Mutations in a minibinder modelled against a Caenorhabditis SUMO-like domain

The target was a Rad60/SUMO-like domain-containing protein from Caenorhabditis, possibly represented here by a single domain.

Target sequence: MSKVEVVEEPRKLAVRVIKQNHLEIHYFIKPNTPMRLLKRQFARELAMDINKLCFLFGEHFVAFNDTAEKMGLRNLDVIRVFEIAVEQPGVYGVVQKRRTAE

Starting 94-residue minibinder: MEKLYKALIKNLNRFEEIIDFQEFNQLGNQTMVLIGLYFKDDPKKAKELNKKAKKLMKEYKKKMLKAEKEIKDPKERLEAKKEIIEELYKKLLE

This is the structural model for those sequences.
Amino acid sequence: MSKVEVVEEPRKLAVRVIKQNHLEIHYFIKPNTPMRLLKRQFARELAMDINKLCFLFGEHFVAFNDTAEKMGLRNLDVIRVFEIAVEQPGVYGVVQKRRTAE
Amino acid sequence: MEKLYKALIKNLNRFEEIIDFQEFNQLGNQTMVLIGLYFKDDPKKAKELNKKAKKLMKEYKKKMLKAEKEIKDPKERLEAKKEIIEELYKKLLE
Repeated sequence: MSKVEVVEEPRKLAVRVIKQNHLEIHYFIKPNTPMRLLKRQFARELAMDINKLCFLFGEHFVAFNDTAEKMGLRNLDVIRVFEIAVEQPGVYGVVQKRRTAE
Repeated sequence: MEKLYKALIKNLNRFEEIIDFQEFNQLGNQTMVLIGLYFKDDPKKAKELNKKAKKLMKEYKKKMLKAEKEIKDPKERLEAKKEIIEELYKKLLE
């Protein structure tokens, strides 16, 4: 007799954060994790001012107090990151970096 | 145009708690990114609209600050700020 499994986790989901083939990081976050944490960490990895970055899920602005739950993010969904006004003299190559929390 | 306006309004209407000055700046930056995406095949138009957006952000910053100082009820303050930003979007795309 299998009690229909189900609800055992919704503990964390992987969110793919990608800046134009420069940097891709997978974050494992809870559905209620504030997006400001993800945005700050990604900006830190780029060594860039978060105020010069824009985070989009489709056409949905990723606000500081958004959560995956509020935005409807599903596992492996993509957040694209854009620079507001920068011409980079030294382009670093595509770096894919994964952060697994499990 | 109308698709861009609808997307901007849809994004604005998702704010349920606060729009502080940091969020206002982020909304402006995100607006300029969406302009670039919508007009990627017309970079002259995108540049023109982005310049206009920057000017409007500076102009409307004063109204946002006034609402922050003068409206004490958080719900009224949020709605007043949304109306200010909606007016900004209308002026940007008129």

The site spanned target strand residues Cys54, Leu56 and Phe82, the loop from Glu59 to Asp66, and nearby Lys39 and Asn51. All structures were computed, and every statement about binding came from a prediction for the interface, not a measurement. Each mutant was made from the running best, initially the starting design, and compared with it. Residues belong to the binder unless assigned to the target.

(1) The mutant p.Ala7Lys+p.Leu27Asn scored below the starting design. Ala7 had rested against target Glu59 and Leu27 against target Phe61, but the mutant could not be placed reliably. Trading a hydrophobic leucine for a polar amide beside an aromatic ring may have been costly, although the two mutations were not separated.

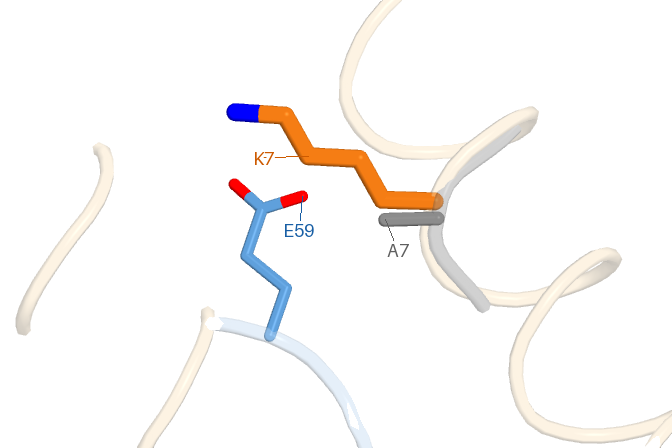
Close-up of p.Ala7Lys near target Glu59, with the old side chain gray, the new one orange and target residues blue. These views use one predicted model apiece and draw its polar contacts as dashes; the description keeps to bonds found in a majority of the models.

(2) With p.Asn11Tyr+p.Leu37Asp, the binder was less likely to bind, by the model, and its position became uncertain. Asn11 had hydrogen-bonded to the backbone of target Glu59 and Phe61, while Leu37 lay against target Phe82. Tyrosine probably could not reproduce the amide's bonds, and aspartate is a poor partner for a nonpolar ring.

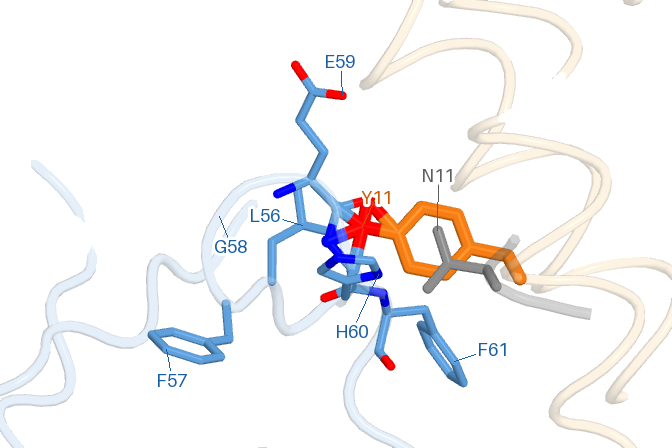
p.Asn11Tyr beside the target segment from Leu56 to Phe61.

(3) p.Glu16Asp+p.Phe21Pro came out ahead in the prediction and became the running best. Neither loop position touched the target consistently, before or after. The binder shifted, however: Glu23 gained a salt bridge to target Lys39 and contact with target Ala63, and Met57 met target Val91. The benefit may have been indirect, perhaps from proline restricting the loop ahead of helix 2.

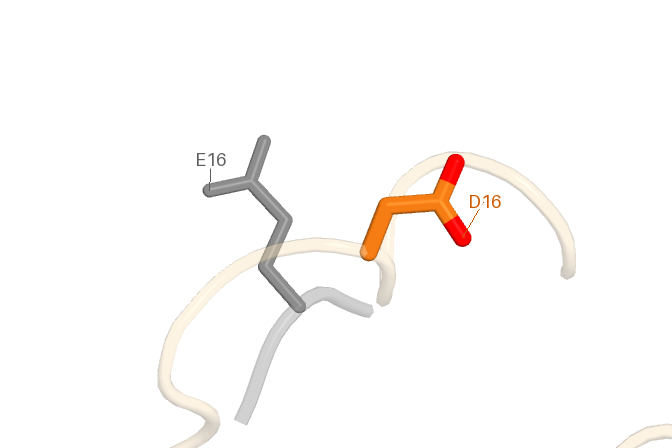
p.Glu16Asp, with no target residue near enough to be drawn.

(4) p.Phe15Leu+p.Gln30Ala was predicted to be advantageous and was carried forward. Loop position 15 made no lasting target contact in either form. In helix 2, Gln30 had touched target Cys54 and Phe61, whereas Ala30 kept only the latter. As the binder moved, Glu23 and Gln26 reached target Phe61 and Gln26 hydrogen-bonded to target Lys39, while Leu34 left target Phe61 and Met64 left target Tyr92. The smaller residue may have let the helix settle around the ring.

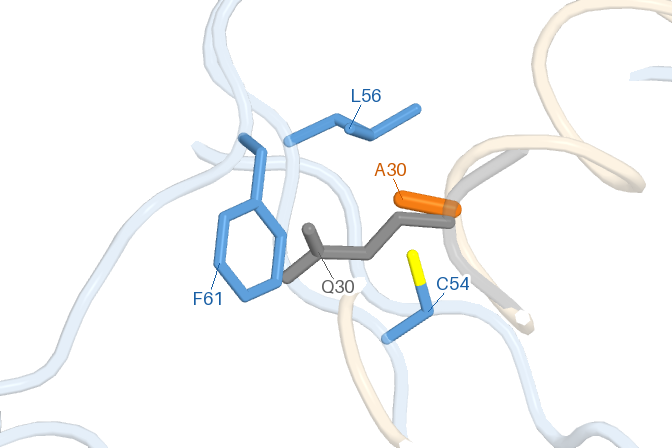
p.Gln30Ala with target Cys54, Leu56 and Phe61.

(5) p.Arg14Asn+p.Leu27Glu scored far below the running best, with no dependable placement. Arg14 in helix 1 had lain against target His60 and hydrogen-bonded to it, and Leu27 had covered target Phe61. Asparagine may have been too short, and glutamate too polar for a hydrophobic contact.

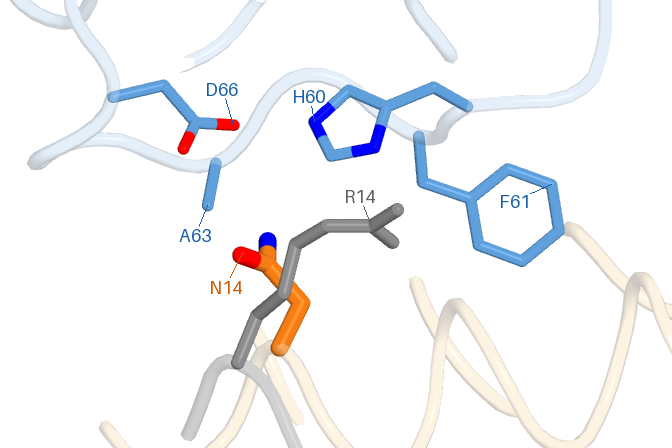
p.Arg14Asn with target His60, Phe61, Ala63 and Asp66.

(6) The prediction was essentially unchanged by p.Asp20Ile+p.Gly36Met, which was not retained. Loop residue Asp20 had only grazed target Phe64, and neither new side chain engaged the target consistently. Ile19 gained contact with target Phe64 while Glu23 lost contact with target Phe61, changes that may have offset each other.

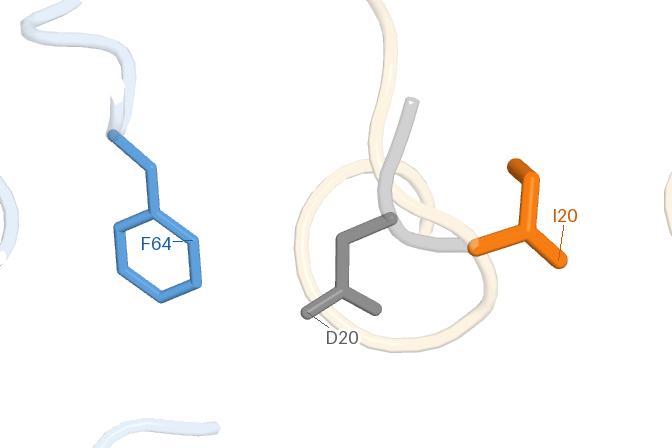
p.Asp20Ile near target Phe64.

(7) p.Ile18Leu+p.Gln26Arg scored above the running best and replaced it. In a shifted arrangement, loop residue Leu18 brushed target Asn65. Arg26 preserved the glutamine's hydrogen bond to target Asn51 and its contact with target Phe61, and also reached target Phe64. It gave up the hydrogen bond to target Lys39, now a neighbouring like charge. The longer chain's coverage of the aromatic rings may have outweighed that repulsion.

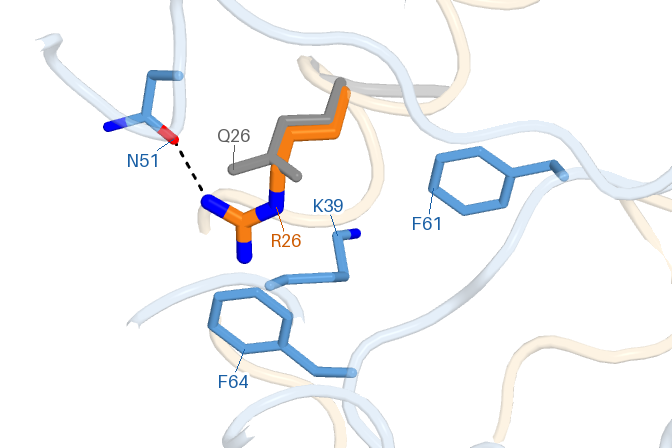
p.Gln26Arg with target Lys39, Asn51, Phe61 and Phe64.

(8) p.Leu34Ala+p.Leu37Ile was predicted to be severely damaging, and the complex was no longer well defined. In helix 2, Leu34 had fitted against target Leu56 and Glu59, and Leu37 against target Phe82. Alanine shortens one side chain and isoleucine moves the other's branch toward the backbone, so hydrophobicity alone was apparently insufficient.

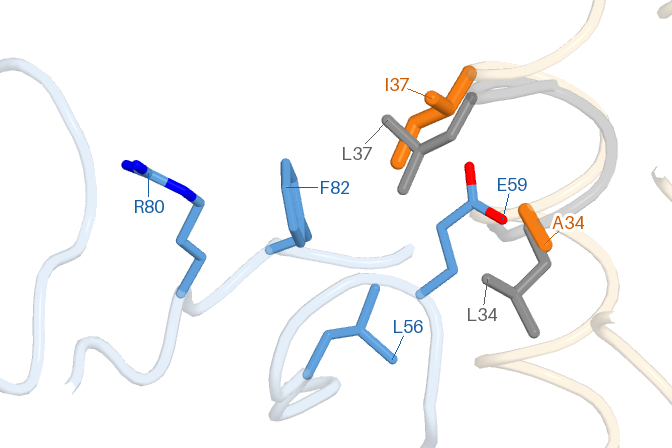
p.Leu34Ala+p.Leu37Ile with target Leu56, Glu59, Arg80 and Phe82.

(9) By the model, p.Asn11Lys+p.Leu34Ile was much less likely to bind. No trustworthy arrangement emerged. Lysine can donate hydrogen bonds but cannot also accept them as Asn11 could at the target loop backbone. Isoleucine may also have fitted poorly where Leu34 had met target Leu56.

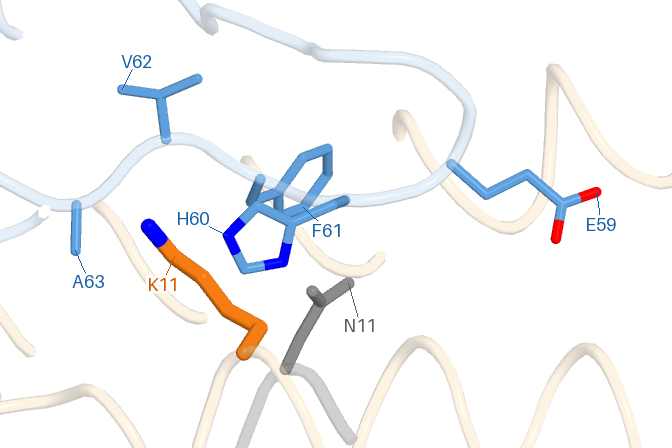
p.Asn11Lys beside the target loop from Glu59 to Ala63.

(10) p.Asn11Tyr+p.Glu23Val came out far behind in the prediction, without a reliable position on the target. Besides removing the Asn11 amide, it replaced Glu23, which had lain along target Phe61, Ala63 and Phe64 and hydrogen-bonded to the backbone of the last. Valine offers neither that reach nor a side-chain acceptor, so two backbone attachments were probably lost together.

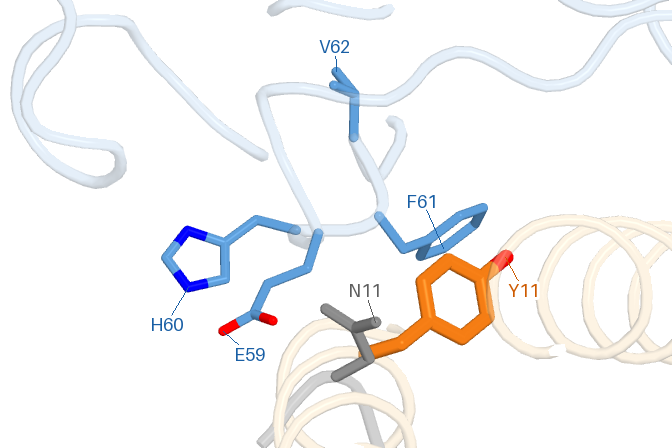
p.Asn11Tyr with target Glu59, His60, Phe61 and Val62.

(11) A large predicted penalty followed p.Arg26Phe+p.Glu68Gln. Position 68, in helix 3, made no regular target contact. Phe26 still met target Phe61 but lacked the arginine's bond to target Asn51 and contact with target Phe64. The binder moved, and Glu23 lost its backbone bond and its contacts with target Phe61 and Ala63. Relieving the like-charge pairing apparently did not compensate.

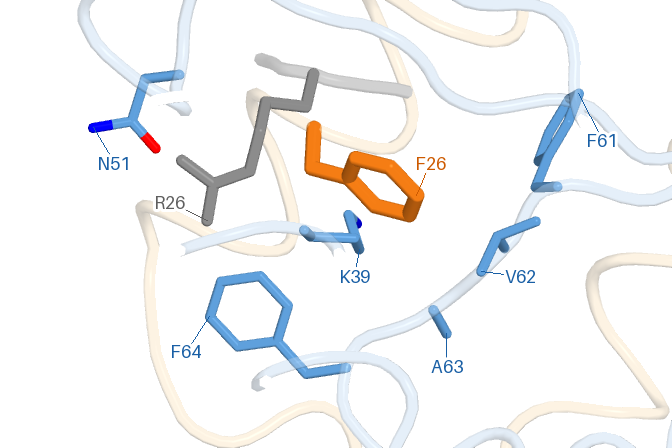
p.Arg26Phe with target Lys39, Asn51, Phe61 and Phe64.

(12) p.Glu23Trp+p.Asn29Ile scored well below the running best and could not be docked with any certainty. Asn29 in helix 2 had hydrogen-bonded to the backbone of target Asn51 and touched target Ile84. Isoleucine cannot make that side-chain bond, and bulky tryptophan was unlikely to replace the one from Glu23.

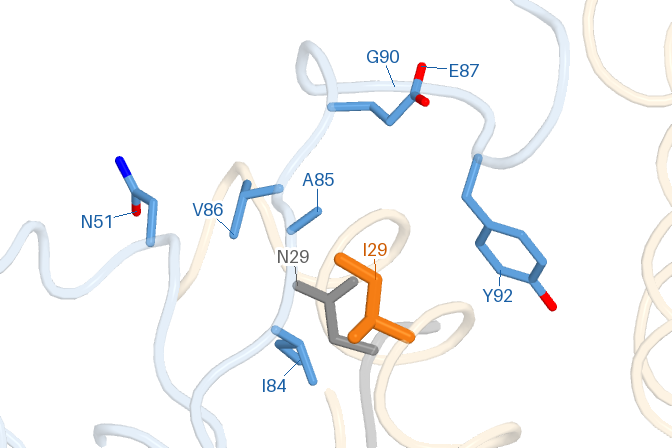
p.Asn29Ile with nearby target residues, including Asn51, Ile84 and Tyr92.

(13) For p.Glu23Ile+p.Lys54Ala, the predicted damage was large. Ile23 retained contact with target Phe61 but lost target Ala63 and Phe64, including the backbone bond. Ala54 in helix 3 no longer reached target Gln88, and the shifted binder drew Leu34 away from target Leu56. This again suggested a need for polar bonding at position 23, although the Lys54 mutation may have contributed.

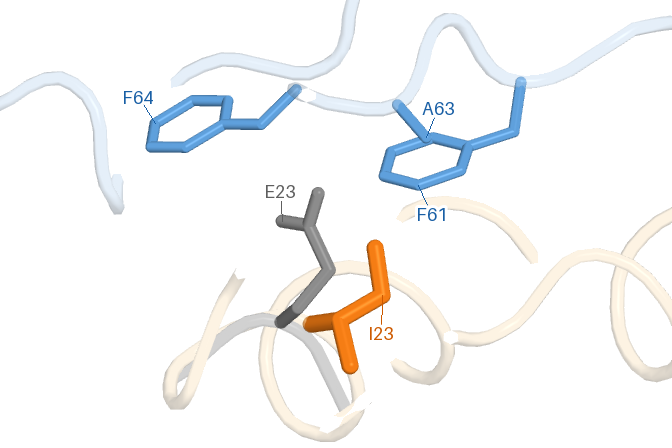
p.Glu23Ile with target Phe61, Ala63 and Phe64.

(14) p.Asn11Val+p.Asn25Ile fell far behind in the prediction and left the placement unresolved. Asn25 in helix 2 had only skimmed target Gly90, Val91 and Tyr92. The likelier cause was therefore valine's inability to make the Asn11 hydrogen bonds.

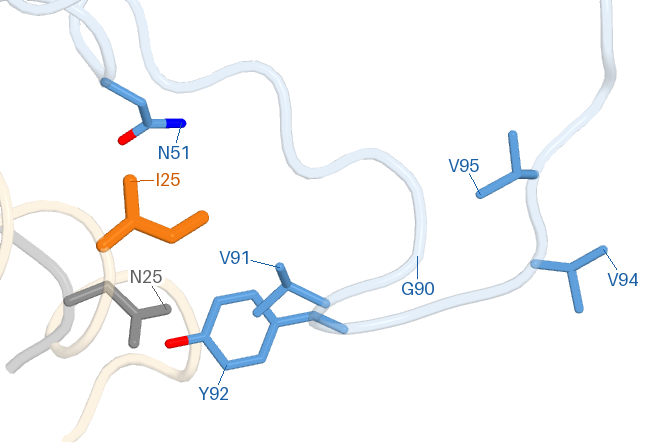
p.Asn25Ile with target Asn51, Gly90, Val91 and Tyr92.

(15) p.Pro21Ile+p.Arg26Gln was predicted to be tolerated, scoring about level with the running best, which was kept. Position 21 stayed clear of the target. Gln26 held target Phe61 and Phe64 and hydrogen-bonded to target Lys39 and the target Ile50 backbone instead of target Asn51. After a shift, Asp16 formed a salt bridge with target Lys70 and Glu17 bonded to target Asn65, while Ala7, Leu34 and Leu37 lost target Glu59, Leu56 and Phe82, respectively. Neither Pro21 nor Arg26 appeared indispensable.

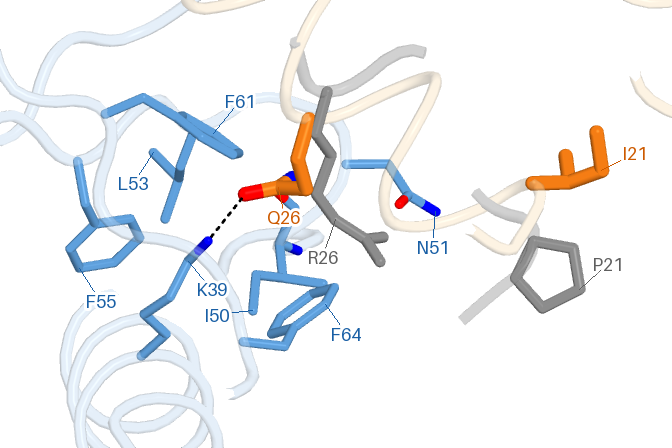
p.Pro21Ile+p.Arg26Gln with target residues including Lys39, Ile50, Phe61 and Phe64.

(16) p.Asn25Glu+p.Lys61Phe scored about the same as the running best and was not adopted. Both positions had made only glancing contacts; now Glu25 lay against target Tyr92 and the new helix 3 phenylalanine against target Val91. The binder shifted, Asp16 and Glu17 engaged target Lys70 and Asn65, and Glu23 lost its packing with target Phe64. The added peripheral contacts brought no net predicted gain.

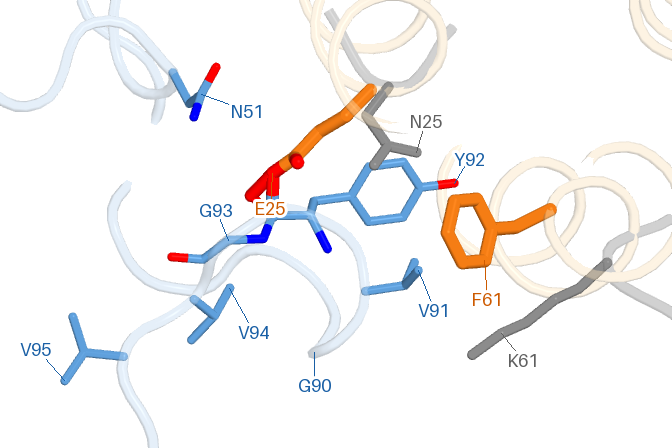
p.Asn25Glu+p.Lys61Phe with target Asn51 and the segment from Gly90 to Val95.

(17) The model judged p.Ala30Leu+p.Lys61Trp much less likely to bind. Leu30 still touched target Phe61, and Trp61 lay against target Gly93 and Val94, but Glu23 lost its packing with target Phe61, Ala63 and Phe64. A larger residue at position 30 may have held helix 2 off the loop, consistent with mutant 4, although the tryptophan could also have been responsible.

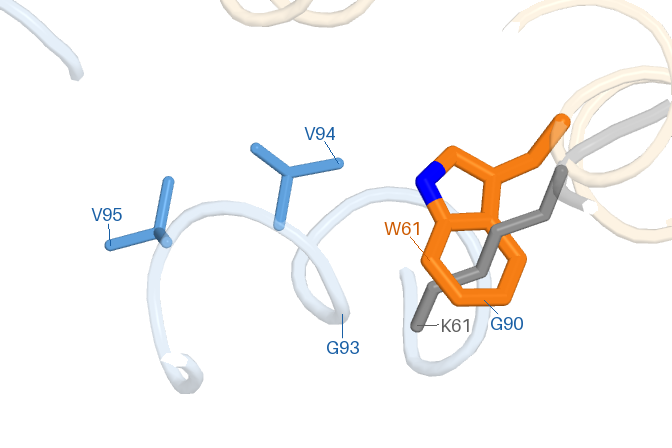
p.Lys61Trp with target Gly90, Gly93, Val94 and Val95.

(18) p.Ala7Lys+p.Pro21Met came out behind in the prediction. Lys7 in helix 1 kept the contact with target Glu59 and added a salt bridge, while position 21 remained off the interface. In the shifted complex, Asp16 and Glu17 paired with target Lys70 and Glu17 touched target Asn65, but Glu23 no longer rested on target Phe64. These contacts did not clearly explain the decline.

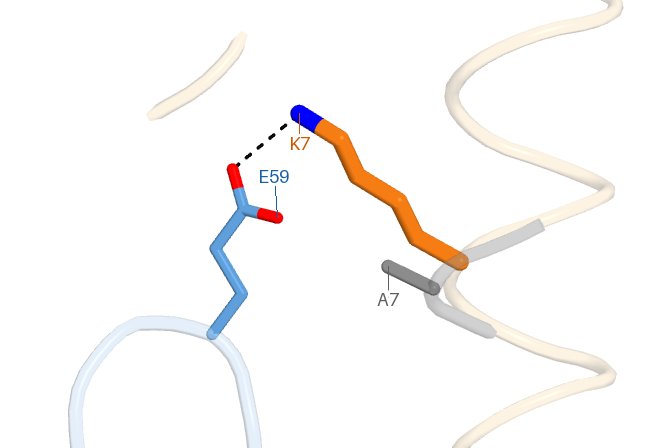
p.Ala7Lys near target Glu59.

(19) p.Asn11Ser+p.Arg26Val scored far below the running best and yielded no credible complex. Serine is polar but was probably too short to span the target backbone as Asn11 had. Valine lacked both the reach of Arg26 toward the target's phenylalanines and a group able to bond to target Asn51.

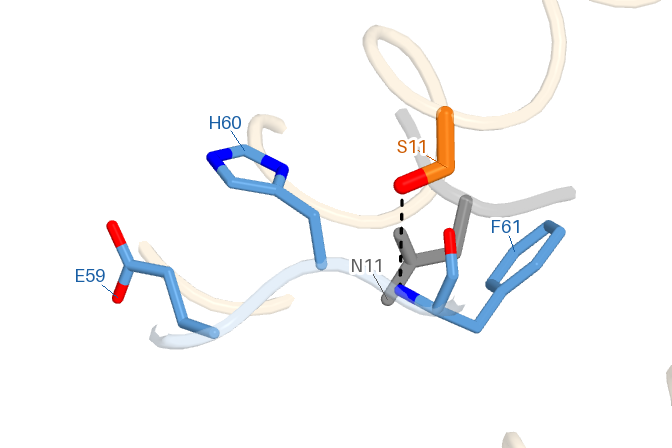
p.Asn11Ser with target Glu59, His60 and Phe61.

The best design overall was mutant 7, carrying p.Phe15Leu+p.Glu16Asp+p.Ile18Leu+p.Phe21Pro+p.Gln26Arg+p.Gln30Ala. It scored far above the starting design, and its interface was predicted with confidence.

Final sequence: MEKLYKALIKNLNRLDELIDPQEFNRLGNATMVLIGLYFKDDPKKAKELNKKAKKLMKEYKKKMLKAEKEIKDPKERLEAKKEIIEELYKKLLE

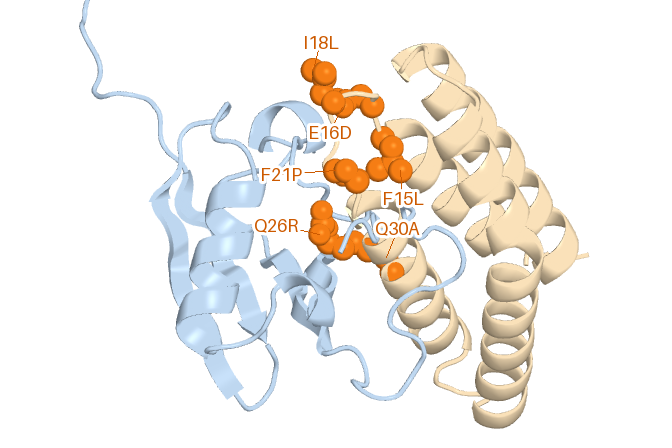
The whole final complex, with the target pale blue, the binder pale orange and side chains that differ from the start as orange spheres.

Because mutations came in pairs, individual preferences remained inferences. The predictions favored polar side chains that bond to the target backbone: Asn11 to target Glu59 and Phe61, Glu23 to target Phe64 and, on less evidence, Asn29 to target Asn51. Every mutant that replaced one of these came out behind. They also favored surrounding target Phe61 with a hydrophobic Leu27, a small Ala30 and a long polar residue at position 26, either arginine or glutamine, with Arg14 bonding to the same loop. Leucines at positions 34 and 37 suited target Leu56 and Phe82, alongside the untested Val33 and Tyr38.

The predictions argued against hydrophobic replacements at positions 23 and 26, polar ones at 27, added bulk at 30, shortened or reshaped side chains at 34 and 37, and lysine at 7 despite its possible salt bridge. They left more freedom in the loop before helix 2, where changes accompanied every improvement, but did not reward extra contacts with the target's C-terminal tail.